# Reading a nanobody interface on a bacterial ABM domain

The target is a bacterial ABM domain-containing protein, and the binder is a nanobody (VHH) of 113 residues. None of these designs has been made or tested, and every structure and binding outcome here is computed.

Target sequence: MFARVITVHAQPGKIDEAATVYRDSIIPAAKNQKGFKDAMLLTDPVTGKGISVTLWETEADQKASEASGYVSQQLAKIVPLLAGPPVRESFVVSAKG

Starting nanobody: DVQLQASGGGSVQAGGSLRLSCVASQNIYSFLWSGWYRQVPGSQRERVALIAGDKGSYAGSVEGRFTISRDNAKNSIYLQMNNLKPEDSAVYYCRAQGNGDYWGQGTQVTVSS

Residues are numbered sequentially along each chain, not by an antibody scheme. The starting design sits against a helical stretch of the target and the neighbouring loop and strand. In the binder's CDR1, S30 rests on target A67, the backbones of F31 and L32 hydrogen-bond to target S72, and the L32 side chain lies among target E66, V71, L75 and R88. Binder W33 covers target P85 and P86 and hydrogen-bonds to the latter's backbone.

In CDR2, L50 meets target P85, A52 meets target L75, and G53 hydrogen-bonds to target S72. Binder K55 lies over target A76 and P80, with binder S57 beside target V79. From CDR3, Q97 leans on target R88.

Each candidate is compared with the parent sequence, the best design up to that point.

## Around the target's L75 and V79

What is the predicted binding consequence of L32→I?

Improvement. Isoleucine keeps this CDR1 position against target V71, L75 and R88 and retains the backbone hydrogen bond to target S72, while giving up target E66. Binder F31 loses its bond to target S72, but binder K55 reaches target V79, and binder Q97 gains contact with target V87 and a hydrogen bond to the R88 backbone. Isoleucine is as hydrophobic as leucine but branches nearer the backbone, which may let the binder settle more closely. The change enters the parent sequence.

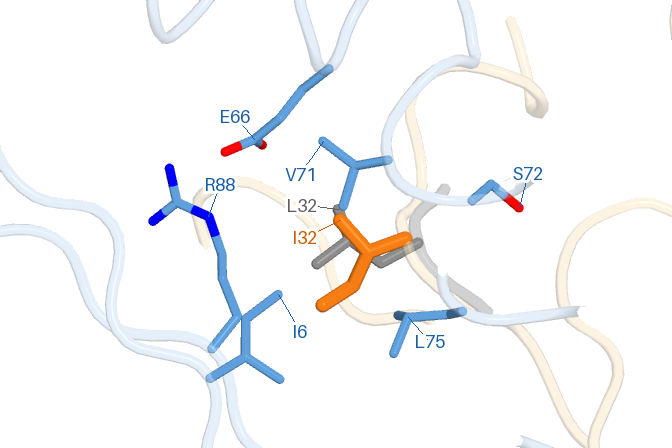
L32→I among target E66, V71, S72, L75 and R88, with the old side chain gray, the new one orange and target residues blue. Dashes in these pictures mark polar contacts in a single prediction; some don't hold up in repeat predictions, and the text doesn't count them.

Is it fair to say that S57→N outperforms the parent sequence?

Yes, it is predicted to bind better. Serine at this CDR2 position only grazes target V79. Asparagine rests against it and hydrogen-bonds to the backbones of target V79 and L82, probably because its longer amide side chain reaches groups that serine cannot. Framework R47 of the binder also gains a hydrogen bond to the target A83 backbone, although binder I32 loses its bond to target S72. N57 is carried forward.

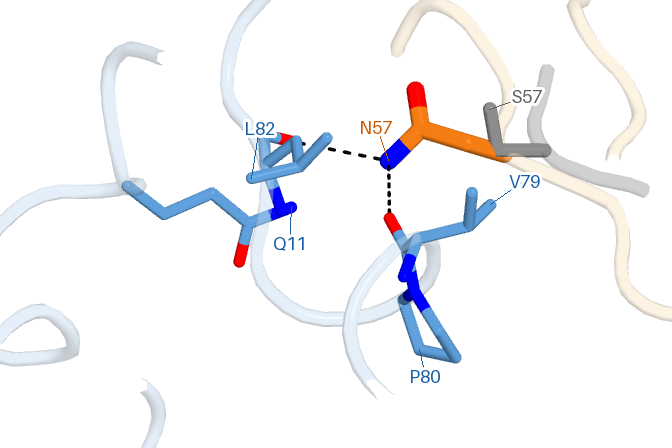
S57→N beside target Q11, V79, P80 and L82.

Is F31→W worth making?

Probably not, as binding is predicted to fall. Both rings only brush target S72, so the larger one adds no direct grip. Binder Y29 gains contacts with target S68 and G69, and binder I32 recovers its bond to target S72. However, binder L50 leaves target V79, and binder G98 loses a backbone hydrogen bond to target R88. The extra bulk may shift the binder at the expense of these distant contacts. F31 stays.

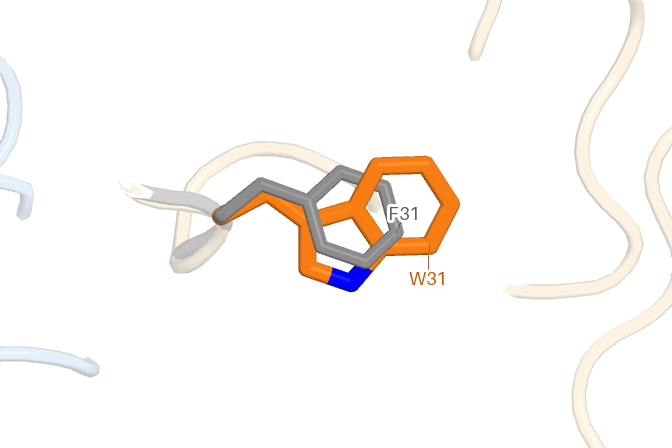
F31→W, with no target residue near enough to be drawn.

Is L50→I likely to strengthen binding?

No, the prediction is about neutral. Leucine in CDR2 touches target V79 and P85, whereas isoleucine touches only P85. Either hydrophobic side chain seems adequate against the proline, and the parent sequence keeps L50.

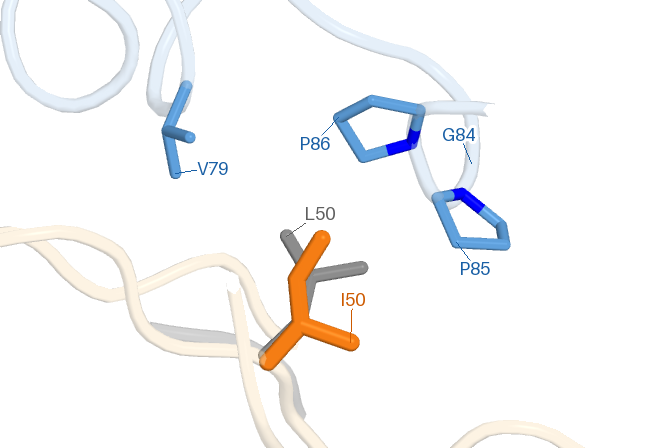
L50→I near target V79, G84, P85 and P86.

## The loops facing the helical stretch

Would the binder bind better or worse with A52→L and Q97→I together?

Far worse, according to the prediction. In the parent sequence, A52 sits against target L75, while Q97 lies along target V87 and R88 and hydrogen-bonds to the R88 backbone. This candidate cannot be placed reliably on the target, so its contacts are unknown. Leucine may crowd the helix, and isoleucine has no side-chain group for hydrogen bonding, but the pair cannot tell us which matters. Neither is kept.

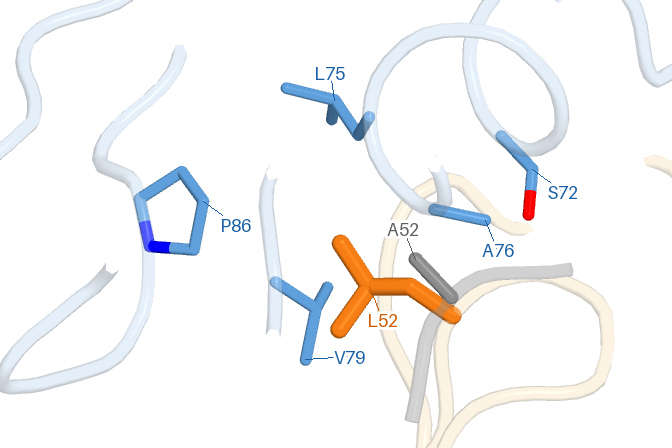
A52→L with target S72, L75, A76, V79 and P86.

How would you sum up the expected effect of S30→I on binding?

A decline. Serine in CDR1 rests on target A67, but isoleucine merely skims target E66. Binder I32 regains its bond to target S72, while binder Y29 loses target S68 and binder Q97 loses target V87. A branched hydrophobic side chain may fit poorly beside this acidic edge. S30 remains.

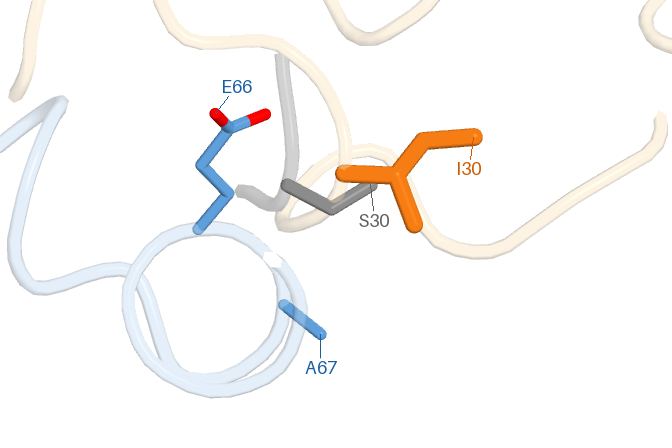
S30→I next to target E66 and A67.

Is it accurate to say that A52→F binds better than the parent sequence?

No, it is predicted to bind far worse. Phenylalanine trades alanine's contact with target L75 for target A76, V79 and P86. CDR1 gains contacts with target A67, G69 and S72 through binder N27, Y29 and I32. Meanwhile, binder S30 leaves target A67, binder R47 loses its bond to target A83, and binder L50 leaves target V79. The ring suits these hydrophobic neighbours chemically, but is probably too large to fit without displacing the binder. It is rejected.

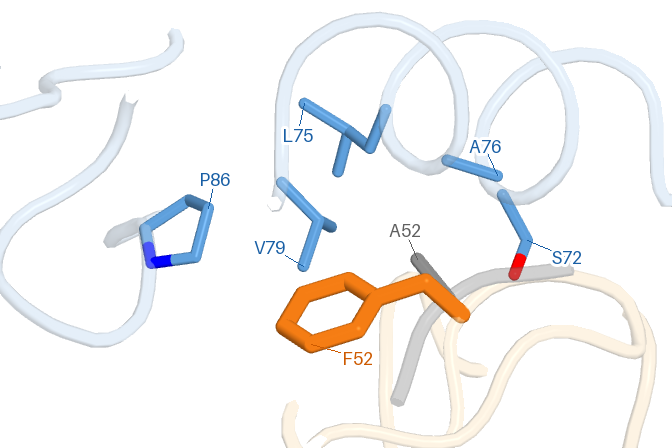
A52→F among target S72, L75, A76, V79 and P86.

Would it pay to combine Y29→M with G53→Y?

Not for binding, where little difference is expected. In CDR1, tyrosine's contact with target S68 gives way to methionine's faint touches along target E66 to G69. In CDR2, Y53 lies against target S72 and Q73 and keeps a backbone hydrogen bond to S72, though glycine's backbone-to-backbone bond is gone. Binder A52 gains target A76, and binder S30 loses target A67. The changes could each be neutral or could cancel, and neither is adopted.

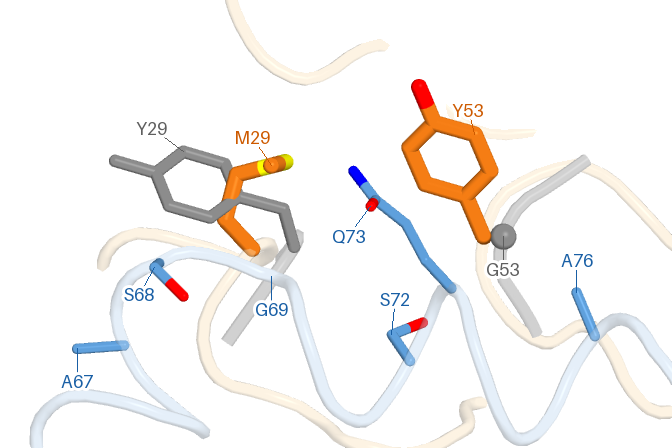
Y29→M and G53→Y along target A67, S68, G69, S72, Q73 and A76.

Is Y29→V likely to tighten binding?

No, predicted binding is about the same. Valine gives up the firm contact with target S68 and only brushes target E66 to G69 and S72. Binder I32 recovers its bond to target S72 as binder S30 loses target A67. Together with the methionine candidate, this suggests that position 29 contributes little. Y29 stays.

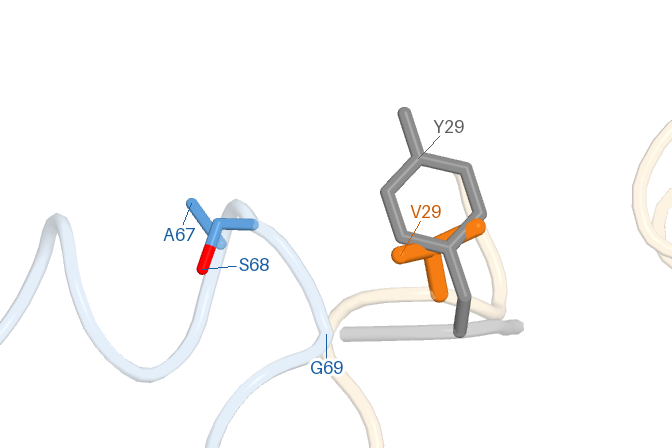
Y29→V near target A67, S68 and G69.

Does F31→H make for better or worse binding?

Worse, the prediction says. Where phenylalanine hardly meets the target, histidine lies against target E66 and A67 and forms a backbone-to-backbone hydrogen bond with S72. Binder I32 also bonds to target S72 again, but loses target L75, and binder Y29 and S30 lose target S68 and A67. Gains and losses are mixed, so the contacts do not clearly explain the decline. The change is dropped.

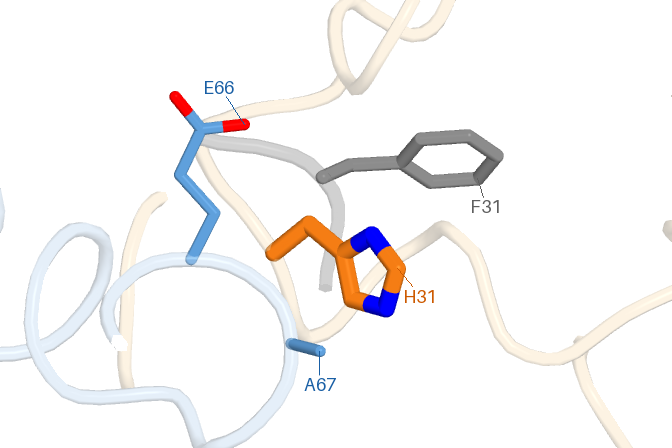
F31→H beside target E66 and A67.

What, in brief, is the predicted consequence of K55→W?

A steep decline. Lysine in CDR2 lies over target A76, and tryptophan keeps that contact while adding target P80. The contacts do not account for the result. One possibility is that a flexible, charged side chain suits this spot better than a rigid ring. K55 is retained.

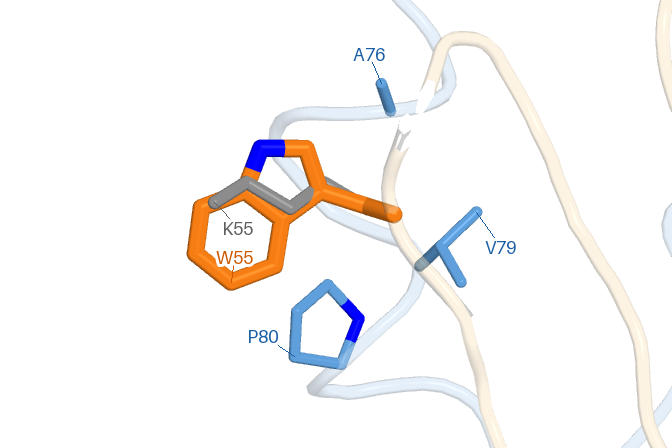
K55→W over target A76, V79 and P80.

## The strand at R88 and the neighbouring helices

Is it true that F31→Y with Q97→D outperforms the parent sequence?

Yes, the pair is predicted to bind better. In CDR3, aspartate gives up glutamine's contact with target V87 and its bond to the R88 backbone, but stays against R88 and forms a salt bridge with it. In CDR1, tyrosine goes beyond phenylalanine's light touch, resting on target E66 and A67 and bonding backbone to backbone with S72. Binder I32 regains target S72 and loses L75, while binder Y29 and S30 lose target S68 and A67.

Histidine at 31 produces the same CDR1 pattern with a predicted decline, so the salt bridge is an appealing explanation. Neither change is tried alone, however, and the credit belongs to the pair. Both enter the parent sequence.

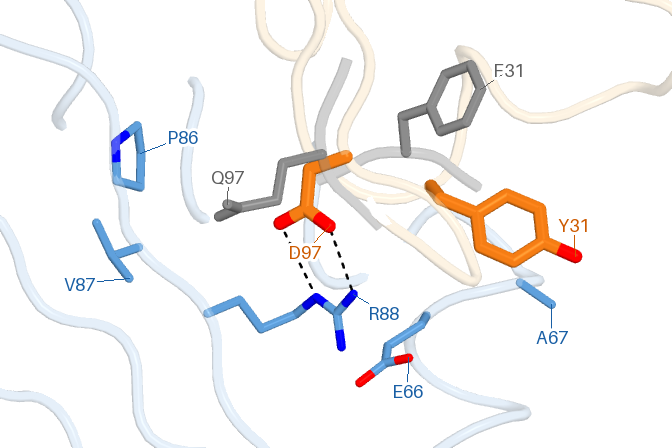
F31→Y and Q97→D with target E66, A67, P86, V87 and R88.

Is G98→D a worthwhile change?

No, binding is predicted to fall sharply. Glycine in CDR3 hydrogen-bonds through its backbone to target R88, whereas aspartate holds no steady target contact. Binder Y31 loses target E66, A67 and S72, although binder I32, L50 and R70 gain target L75, G84 and S72, respectively. Glycine may permit a backbone shape or close approach that a side chain prevents. G98 stays.

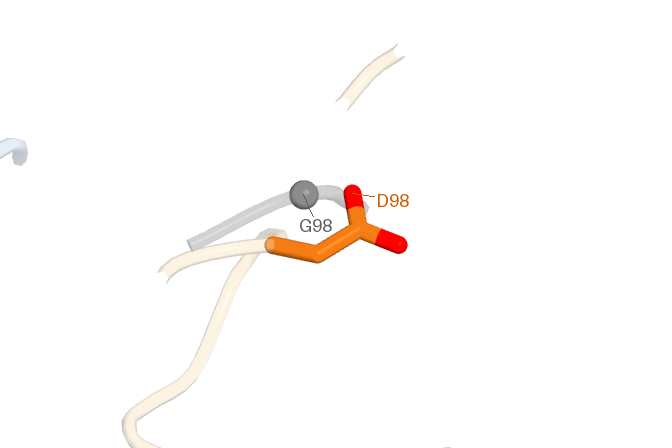
G98→D, with no target residue within drawing range.

Are K55→L and G98→E together likely to strengthen binding?

No, they are predicted to weaken it greatly. Lysine rests on target A76 and V79, but leucine only skims these and P80. Glutamate loses glycine's backbone bond and hardly reaches target R88, and binder D97 no longer lies snugly against that arginine. Other substitutions at each position also fare badly in the predictions, so either change could be responsible. Both are discarded.

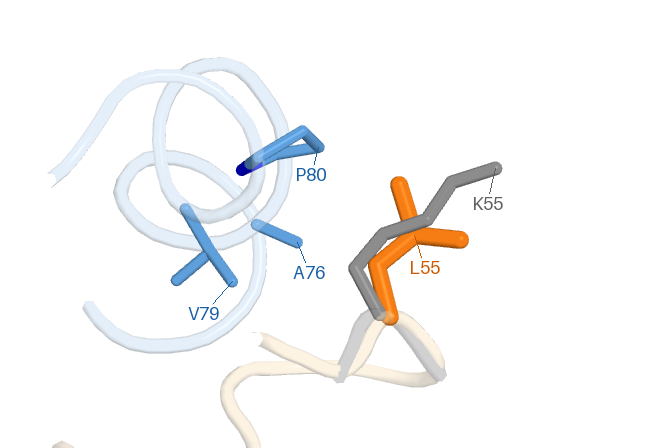
K55→L near target A76, V79 and P80.

Would binding be better or worse after A52→I?

Worse, by prediction. Isoleucine keeps alanine's contact with target L75 and adds target V79 and P86, but binder K55 comes away from target A76. Every candidate with a larger residue at 52 falls behind, which suggests that there is little spare room here. A52 remains.

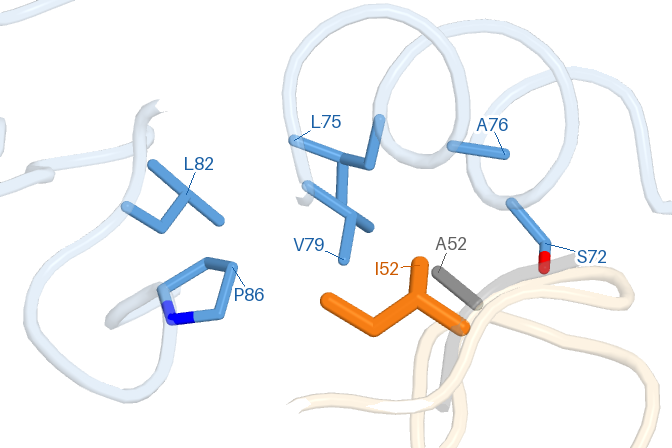
A52→I among target S72, L75, A76, V79, L82 and P86.

Which word describes the predicted effect of D97→N?

Decline. Asparagine is close to aspartate in size but uncharged. The salt bridge disappears, the side chain only grazes target R88, and binder G98 loses its backbone bond to that arginine. This single change supports the inference that the negative charge helps hold CDR3 in place. D97 is kept.

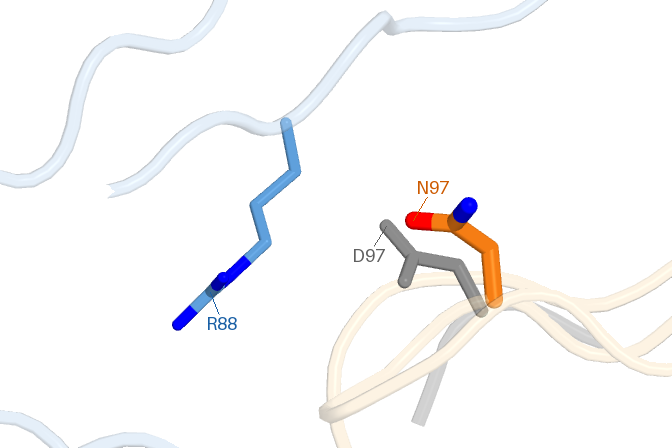
D97→N beside target R88.

Can N99→E be said to outperform the parent sequence?

No, predicted binding is on par. Both side chains at this CDR3 position make only glancing contact with target R88. The added charge forms no salt bridge, apparently because it is not placed to pair with the arginine. N99 stays.

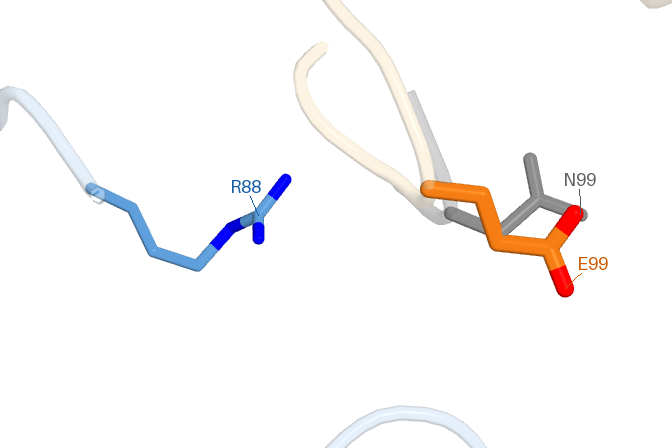
N99→E near target R88.

## The assembled interface

The best design overall carries F31→Y, L32→I, S57→N and Q97→D. It is predicted to bind far better than the starting nanobody, and its interface is modelled with confidence.

Final nanobody: DVQLQASGGGSVQAGGSLRLSCVASQNIYSYIWSGWYRQVPGSQRERVALIAGDKGNYAGSVEGRFTISRDNAKNSIYLQMNNLKPEDSAVYYCRADGNGDYWGQGTQVTVSS

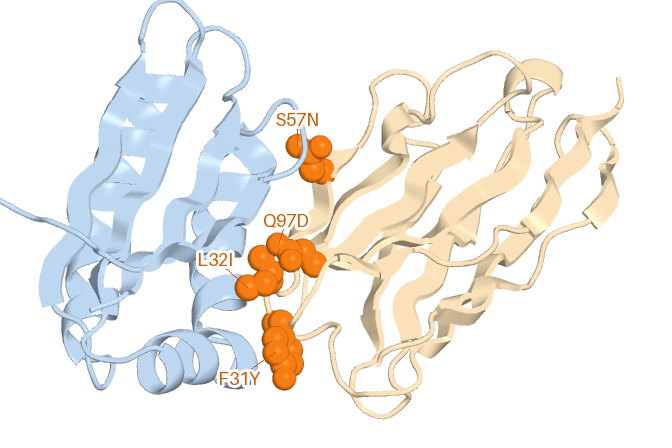
The final complex, with the target pale blue, the binder pale orange and side chains that differ from the start as orange spheres.

## What this target wants from a binder

The predictions favor compact hydrophobic side chains against the target's helical stretch: binder I32 at target E66, V71 and R88, and binder A52 at target L75. Binder W33 and L50 cover the target's proline loop, and isoleucine does about as well at 50. Binder K55 lies along target A76 and V79, and binder Y31, favored as part of a pair with D97, meets target E66 and A67.

Polar groups are favored where they have a well-placed partner. Binder N57 and R47 bond to the target backbone at V79, L82 and A83, and the binder backbone at 31, 32 and 53 engages target S72. Target R88 is best served by aspartate at binder position 97 with glycine at 98.

The predictions argue against enlarging binder A52, putting acidic residues at 98, removing the charge at 97, or using isoleucine at 30, tryptophan or histidine at 31, or tryptophan at 55. Binder positions 29 and 99 appear tolerant. Extra contacts alone are a poor guide, since several candidates gain them and are still predicted to bind worse.